User: Which surface of the target does this nanobody cover? The target is a putative quinol monooxygenase from Alteromonadaceae, possibly just one domain of it.

Target: GRSDAFTRGGFAIMPHATAPLSLMLYVVEKEVSLKKIILSGYIDVPNDQIKLVKSALPKHIELTQQENGCLTFKVTQRTNEPNIFDVYEEFVDKEAFEKHQKRVSNSDWGIASKNALRHYVITEV

Starting nanobody: QVQLQESGGGLVQAGGSLRLSCAASGSISSSAQWTWYRQAPGKQREWVATMQLWMPPQYASSVEGRFTLSRDNAKNTVYLQMNSLKPEDTAVYYCNLLTQRGEYWGQGTQVTVSS

Modelled complex:
């Protein structure tokens, strides 16, 4: 089950003594619950691409954290295994996750990491 | 508990095509990551292609445009369609499945591309 109808914050309800039917419908629409998407694992970057991938990472993190529906996004290079980047991502729902993947595929990060070995587990919570 | 069975390898002339299959026995989640690797004699194992839930399939630059991943969830099987094959594609191709319960490898299937 998924819904794009929920809009945070801007639809806070101010109870009135004689609330109209439209206010009641507004309250009902705010309480849709969505399943969260979690991706965890790592990528193994070819040695000759580590510098390029590392240089693209700060912007990748910044852009991802600004996406609607991104709850958590962590990508961390291992200290003693510089080719390995640990990845942990949480998105509010499937639509947010898929939109993220579409943006990434043509991003600087997506291009830089194209040949990285991906070792991911994706779950829906 | 999961066993992978690769098939579809063989000998083919350059420019030809092959379709590899990897069928999983046992219960697997649709969210499992399927990956093809290949290994030529005397070389390190090389990533070829990956399929994950809700992501577009991803390909190594060396095969993109020539190889296509697909899957049949009813049969718990992934396919690697290999077109415009080159002698450089000669290798043993391995199927890999990553799940929450573990990582599983197939036995490999030989692909030989002759000039």
């Amino acid at each position: 089950g998924r819904s794009d109808a929920f809009t945070r914050g801007g639809f806070a309800i101010m109870p009135h003594a004689t609330a109209p039917l439209s206010l009641m419908l507004y309250v009902v629409e705010k309480e849709v619950s969505l399943k969260k998407i979690i991706l965890s694992g790592y990528i193994d970057v070819p040695n000759d691409q580590i510098k390029l991938v590392k240089s693209a990472l700060p912007k990748h993190i910044e852009l991802t954290q600004q996406e609607n529906g991104c709850l958590t996004f962590k990508v961390t290079q291992r200290t003693n295994e510089p080719n390995i980047f640990d990845v942990y991502e949480e998105f509010v729902d499937k639509e947010a996750f898929e939109k993220h993947q579409k943006r990434v595929s043509n991003s600087d990060w997506g291009i830089a990491s194209k040949n990285a070995l991906r070792h991911y587990v994706i779950t829906e919570v | 508990q999961v066993q992978l069975q690769e098939s579809g390898g063989g000998l083919v002339q350059a420019g030809g095509s092959l379709r590899l299959s990897c069928a999983a026995s046992g219960s697997i989640s649709s969210s499992a990551q399927w990956t093809w690797y290949r290994q030529a004699p005397g070389k390190q194992r090389e990533w070829v292609a990956t399929m994950q839930l809700w992501m577009p399939p991803q390909y190594a630059s060396s095969v993109e445009g020539r190889f296509t991943l697909s899957r049949d969830n009813a049969k718990n099987t992934v396919y690697l369609q290999m077109n415009s094959l080159k002698p450089e594609d000669t290798a043993v191709y391995y199927c890999n499945l990553l799940t929450q319960r573990g990582e599983y490898w197939g036995q490999g299937t030989q692909v030989t591309v002759s000039s």

Advisor: It covers a strand running from the target's Leu117 to Glu124, the preceding loop around Lys114 and Asn115, and a helix bearing Lys94, Phe97, Glu98 and Gln101. The strand offers both backbone hydrogen bonds and nonpolar side chains. All structures and binding outcomes here are computational estimates, and none has been measured. Numbering is sequential along each chain, without an antibody scheme.

User: Taking the starting nanobody as the running best, what does methionine 55 to glycine do?

Advisor: Met55, in CDR2, lies against the target's Phe97 and Gln101. The mutant is expected to be a much weaker binder. It has no reliable modelled position, but removing the side chain probably uncovers a nonpolar patch and loosens the loop.

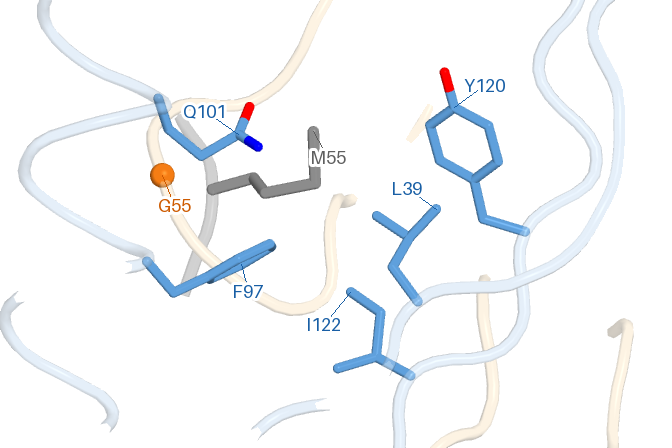
Methionine 55 to glycine, overlaid on the earlier pose near the target's Phe97 and Gln101, with the old side chain gray, the new residue orange and target residues blue. Throughout, dashed lines are the polar contacts of just the one model drawn; the text goes by what most predictions agree on, which may be fewer bonds.

User: What about glutamine 100 to leucine, in CDR3?

Advisor: Gln100 rests on the target's Val121 and Thr123. The substitution is predicted to impair binding severely, and the complex becomes uncertain. Leucine might seem suited to valine, but this spot may prefer a polar tip.

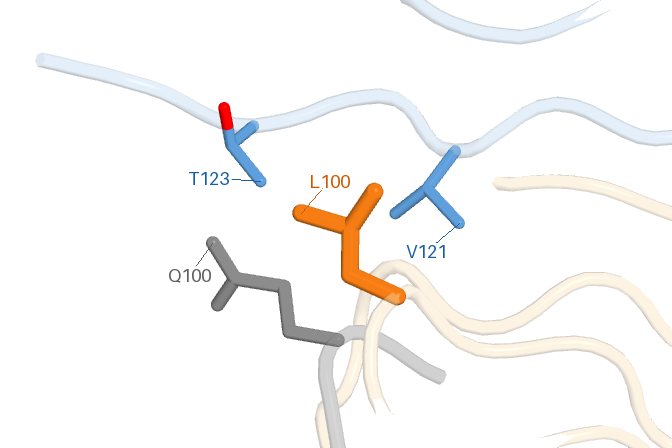
Glutamine 100 to leucine, beside the target's Val121 and Thr123.

User: Suppose glutamine 33 to tryptophan comes with tryptophan 54 to tyrosine.

Advisor: Gln33, in CDR1, hydrogen-bonds to the target backbone at Arg118 and Tyr120. Trp54, in CDR2, spans the target's Ile37, Lys94, Phe97, Glu98, Ile122 and Glu124. A far weaker binder is expected, with no dependable placement. Crowding at the strand or a smaller ring against the helix could be responsible.

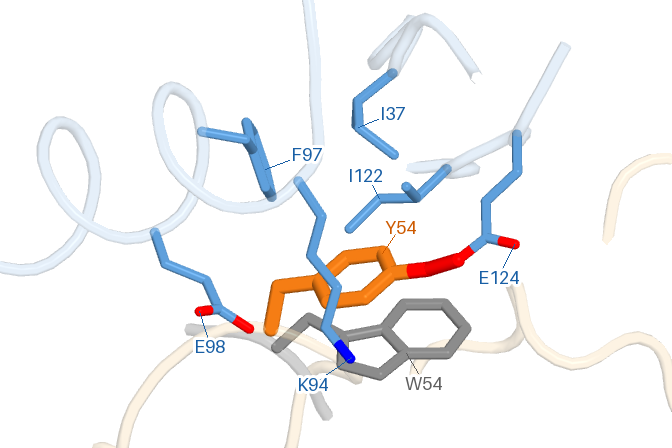
Tryptophan 54 to tyrosine, among the target's Ile37, Phe97, Glu98 and Ile122.

User: And glutamine 33 to glutamate with glutamine 58 to aspartate?

Advisor: Gln33 bonds to the strand backbone, while Gln58 lies along the target's Arg118 and hydrogen-bonds to it. Together the substitutions are predicted to impair binding greatly. No trustworthy pose emerges. Acids near arginine sound attractive, but carboxylates cannot donate hydrogen bonds as amides do, and they are costly to bury.

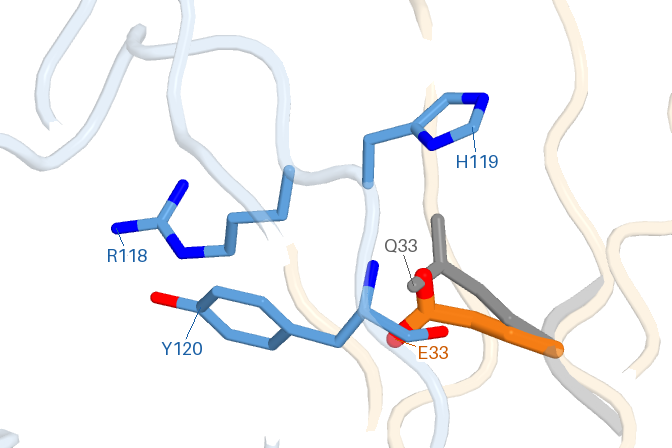
Glutamine 33 to glutamate, overlaid on the earlier pose by the target's Arg118, His119 and Tyr120.

User: How does tyrosine 59 to glutamine fare alongside glutamine 100 to leucine?

Advisor: Tyr59 grazes the target's Lys114, and Gln100 meets Val121 and Thr123. This mutant is expected to be a weaker binder. The drop is smaller than with Leu100 alone, but both poses are uncertain, so contacts cannot explain the difference.

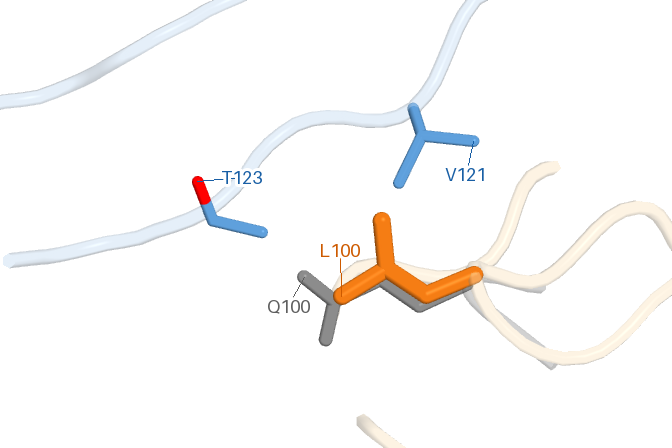
Glutamine 100 to leucine, next to the target's Val121 and Thr123.

User: What happens with serine 31 to leucine, in CDR1?

Advisor: Ser31 hydrogen-bonds to the backbone of the target's Ile122. The mutant is expected to be a much stronger binder and becomes the running best. Leu31 gives up that bond to lie across Ile122, Thr123 and Glu124, and the added nonpolar coverage probably pays for it.

CDR2 shifts too: Leu53 gains a backbone hydrogen bond to the target's Gln101, and Trp54 trades Ile37 and Ile122 for Gln101 and Lys102. The nanobody's Gln33 loses its bond to Arg118.

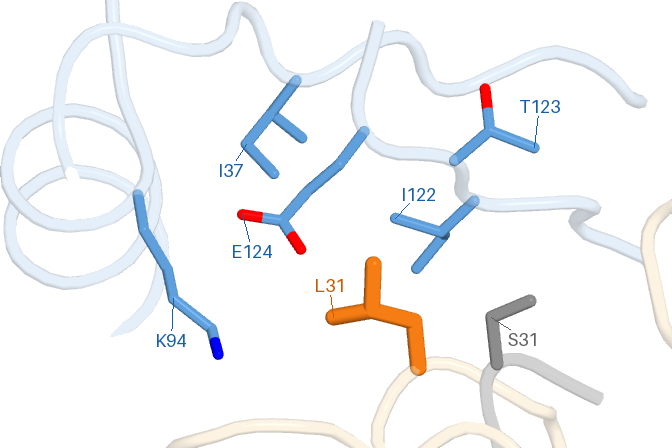
Serine 31 to leucine, beside the target's Ile122, Thr123 and Glu124.

User: With that carried forward, what about leucine 31 to isoleucine?

Advisor: Leu31 covers the target's Ile122 through Glu124. Its isomer is predicted to impair binding sharply, leaving the placement unresolved. Isoleucine branches closer to the backbone, so shape seems to matter as well as hydrophobicity.

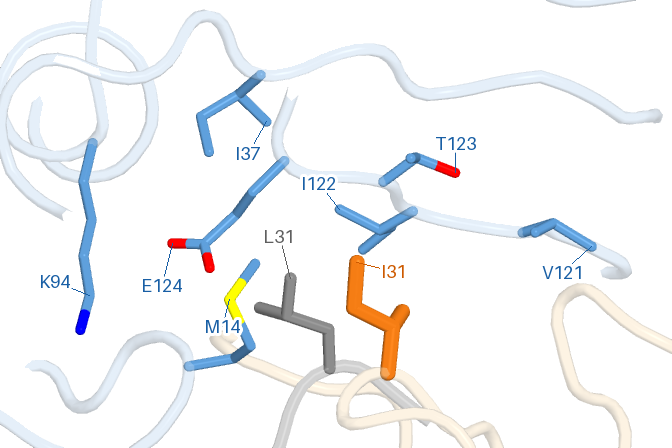
Leucine 31 to isoleucine, near the target's Ile122, Thr123 and Glu124.

User: And leucine 31 to glutamate?

Advisor: Leu31 sits on that same stretch of strand. Here a much weaker binder is expected. The pose is unreliable, though a negative charge would plausibly suit neither the target's nonpolar Ile122 nor its acidic Glu124.

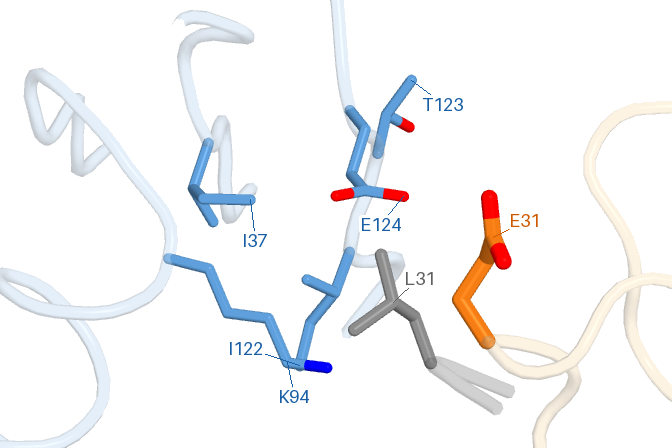
Leucine 31 to glutamate, near the target's Ile122 and Glu124.

User: What if leucine 31 to serine is paired with glutamine 100 to tyrosine?

Advisor: Leu31 covers Ile122 through Glu124, and Gln100 now rests on the target's Thr123. The pair is predicted to impair binding heavily, with no convincing complex. Restoring serine surrenders the earlier gain, so the tyrosine's share is unclear.

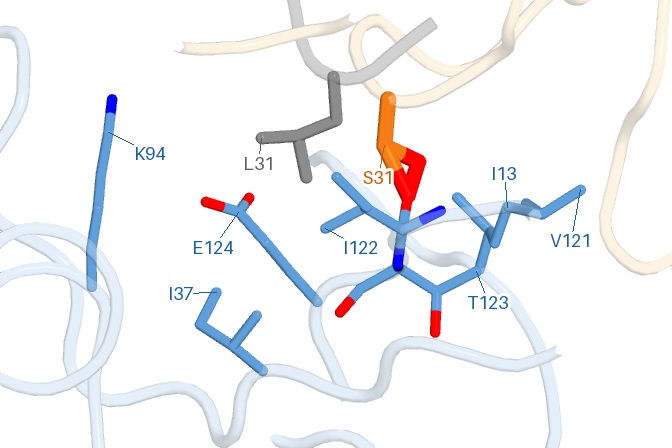
Leucine 31 to serine, by the target's Ile122, Thr123 and Glu124.

User: How about glutamine 52 to isoleucine with methionine 55 to isoleucine?

Advisor: Gln52 brushes the target's Arg118, and Met55 now contacts Gln101, Val104 and Ser105. The mutant is expected to be a far weaker binder. Without a credible pose, neither substitution can be singled out, although Ile52 does remove a hydrogen-bonding group near the strand.

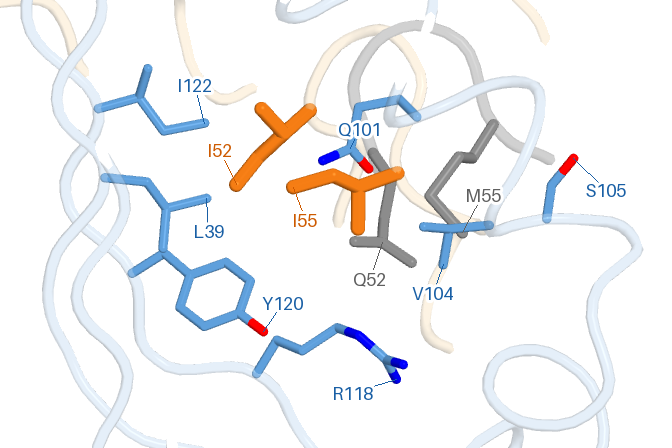
Glutamine 52 to isoleucine and methionine 55 to isoleucine, near the target's Gln101, Ser105 and Arg118.

User: What does glutamine 33 to asparagine do?

Advisor: Gln33 hydrogen-bonds to the backbone of the target's Tyr120. Shortening it is predicted to impair binding greatly. Asn33 keeps the bond and the nanobody's Gln52 adds another, but Trp47 loses the target's Asn115, while Leu53 and Trp54 lose Gln101. The shorter amide may reach the strand only by shifting the nanobody.

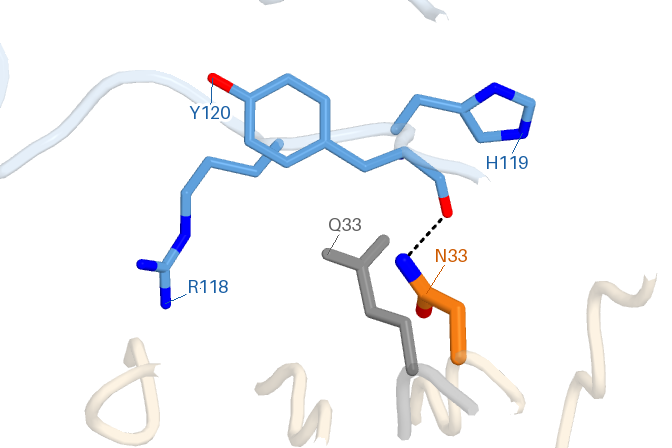
Glutamine 33 to asparagine, beside the target's Arg118, His119 and Tyr120.

User: And leucine 31 to isoleucine with tryptophan 54 to tyrosine?

Advisor: Leu31 lies on the strand, and Trp54 on the target's Lys94, Phe97, Glu98, Gln101 and Lys102. This is expected to be a much weaker binder, with an uncertain position. Ile31 alone already carries a large predicted penalty, so little can be inferred about tyrosine.

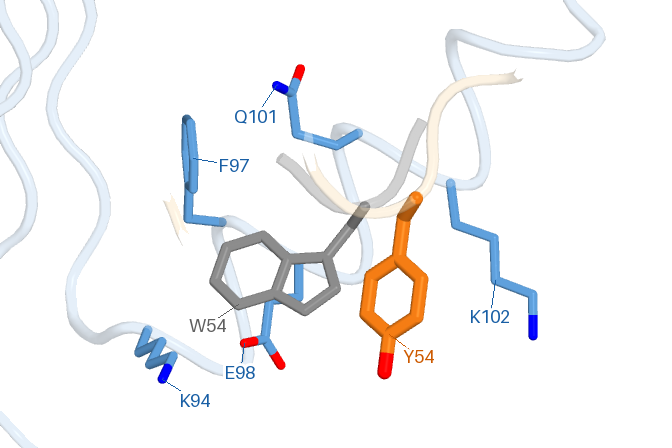
Tryptophan 54 to tyrosine, against the target's Lys94, Phe97, Glu98, Gln101 and Lys102.

User: What about proline 56 to glycine, in CDR2?

Advisor: Pro56 only skims the target's Ser105. Predicted binding is essentially unchanged, and the running best stays. Gly56 makes no lasting contact. The nanobody's Gln33 regains Arg118, while Leu53 loses Gln101 and Trp54 loses Lys102. The proline ring seems to contribute little here.

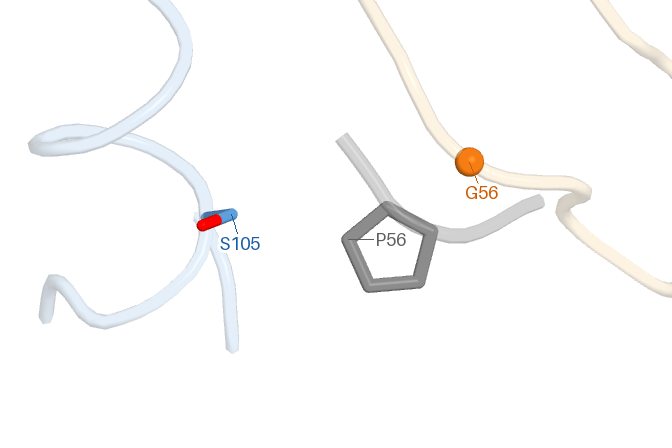
Proline 56 to glycine, near the target's Ser105.

User: How does leucine 31 to glutamine fare?

Advisor: Leu31 spans the target's Ile122, Thr123 and Glu124. The substitution is predicted to impair binding substantially. Gln31 keeps only Ile122, and Trp54 slips back toward its starting contacts. Even an uncharged polar side chain appears to cover this patch poorly.

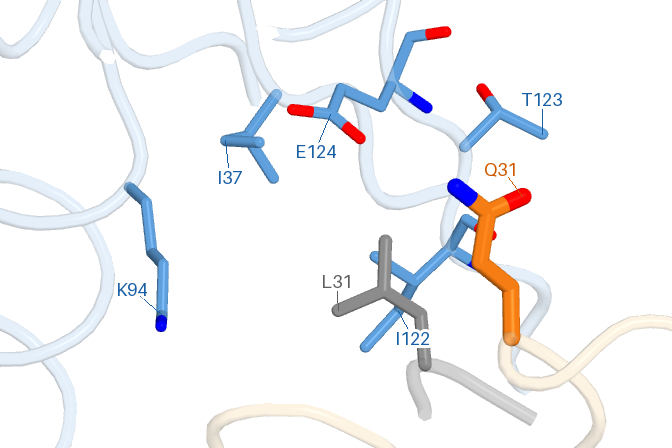
Leucine 31 to glutamine, beside the target's Ile122, Thr123 and Glu124.

User: Consider leucine 53 to proline with leucine 98 to isoleucine.

Advisor: Leu53's backbone bonds to the target's Gln101, and Leu98, in CDR3, lies over His119, Tyr120 and Val121. A far weaker binder is expected. Pro53, lacking a backbone NH, loses the bond and touches Ile122 instead, while Ile98 retains only His119. Either loss could matter.

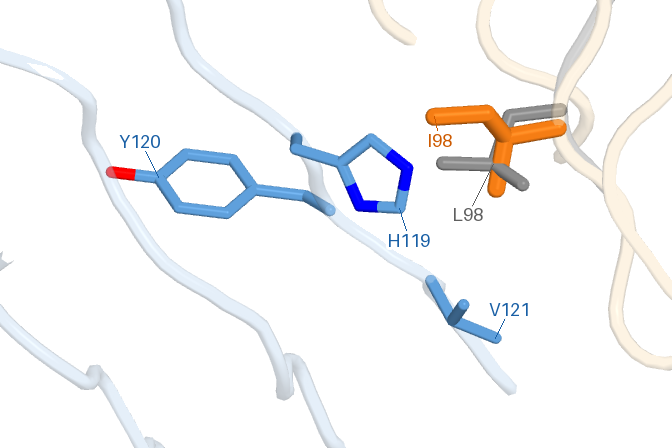
Leucine 98 to isoleucine, over the target's His119, Tyr120 and Val121.

User: What about threonine 50 to serine with glutamine 100 to glycine?

Advisor: Thr50 lightly contacts the target's Leu117 and Arg118, and Gln100 rests on Thr123. The combination is predicted to impair binding severely. Ser50 just reaches Leu117, and Gly100 merely grazes Val121. Trimming both side chains probably leaves the strand less well covered.

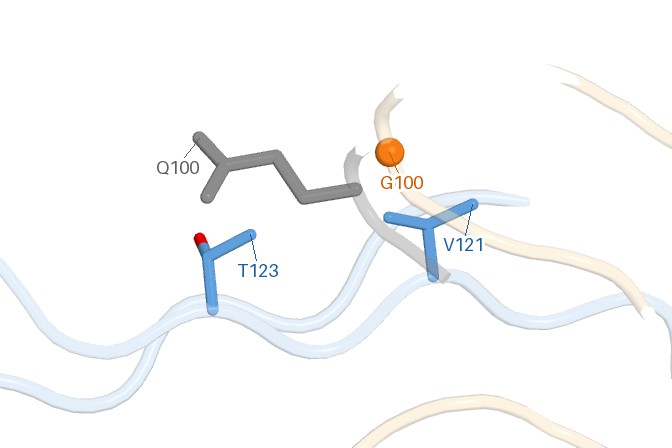
Glutamine 100 to glycine, by the target's Val121 and Thr123.

User: And leucine 31 to isoleucine with leucine 98 to threonine?

Advisor: Between them, these leucines cover the target from His119 to Glu124. The mutant is expected to be a much weaker binder and cannot be placed reliably. Threonine offers less nonpolar surface, but Ile31 could account for the loss by itself.

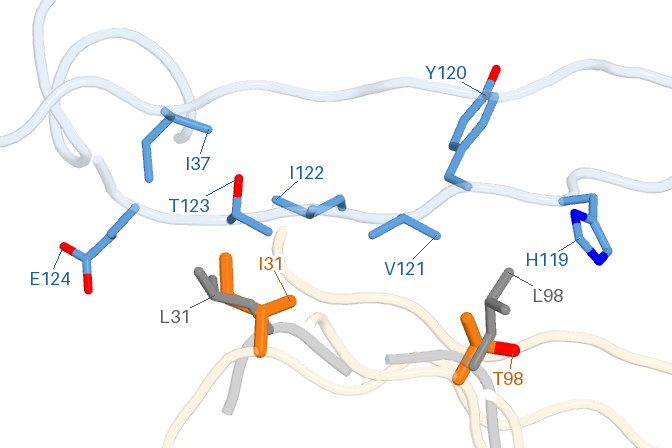
Leucine 31 to isoleucine and leucine 98 to threonine, overlaid on the earlier pose along the target's His119 to Glu124.

User: What does serine 30 to arginine do with methionine 55 to isoleucine?

Advisor: Ser30 brushes the target's Lys94, and Met55 contacts Gln101, Val104 and Ser105. The pair is predicted to improve binding, making this the running best. Arg30 has no persistent contact, while Ile55 nestles among the target's Phe97, Gln101, Tyr120 and Ile122. The nanobody's Gln52 now bonds to Tyr120's backbone and touches Ile122. Trp54 regains Ile37 but leaves Gln101 and Lys102, and Leu53's bond is lost.

Filling the nonpolar space between helix and strand is a plausible reason, though neither substitution appears alone. The earlier loss with Ile55 may reflect its partner, Ile52, which cannot make Gln52's side-chain bonds.

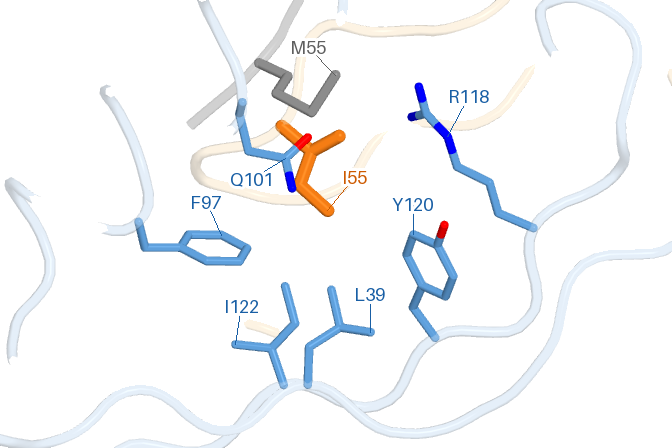
Methionine 55 to isoleucine, with the old binder overlaid on the new pose, among the target's Phe97, Gln101, Tyr120 and Ile122.

User: Which design is best overall, and what does this target want?

Advisor: The best carries serine 30 to arginine, serine 31 to leucine and methionine 55 to isoleucine. Its interface is confidently modelled, and it is expected to be a much stronger binder than the start.

Final nanobody: QVQLQESGGGLVQAGGSLRLSCAASGSISRLAQWTWYRQAPGKQREWVATMQLWIPPQYASSVEGRFTLSRDNAKNTVYLQMNSLKPEDTAVYYCNLLTQRGEYWGQGTQVTVSS

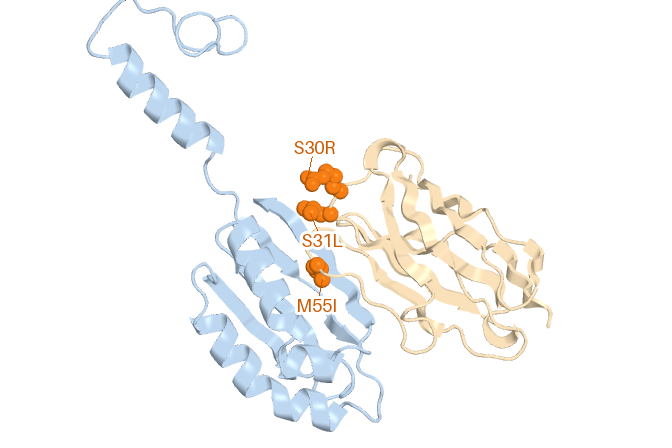
The whole final complex, with the target pale blue, the nanobody pale orange and the side chains that differ from the start as orange spheres.

The predictions favor well-fitted nonpolar side chains along the target's strand. The clearest case is the nanobody's Leu31 over Ile122 to Glu124, where serine, isoleucine, glutamate and glutamine all fare much worse. Leu98 covers His119 to Val121, and the framework's Tyr37 and Trp47 cover Leu117. Toward the helix, they favor a broad aromatic ring at nanobody position 54 and a nonpolar side chain at 55, both against the target's Phe97, although Trp54 and Leu98 are only ever replaced in pairs of substitutions.

They also favor keeping the nanobody's glutamines. Gln52 bonds to the target's Tyr120 backbone, Gln58 to Arg118 and the backbone of Lys114 and Ala116, and Gln100 rests on Val121 and Thr123. Gln33 seems worth keeping despite its absence from the main final contacts. The substitutions to avoid, by these predictions, are asparagine at 33, glycine at 55, leucine at 100, and acids at 33 and 58 together.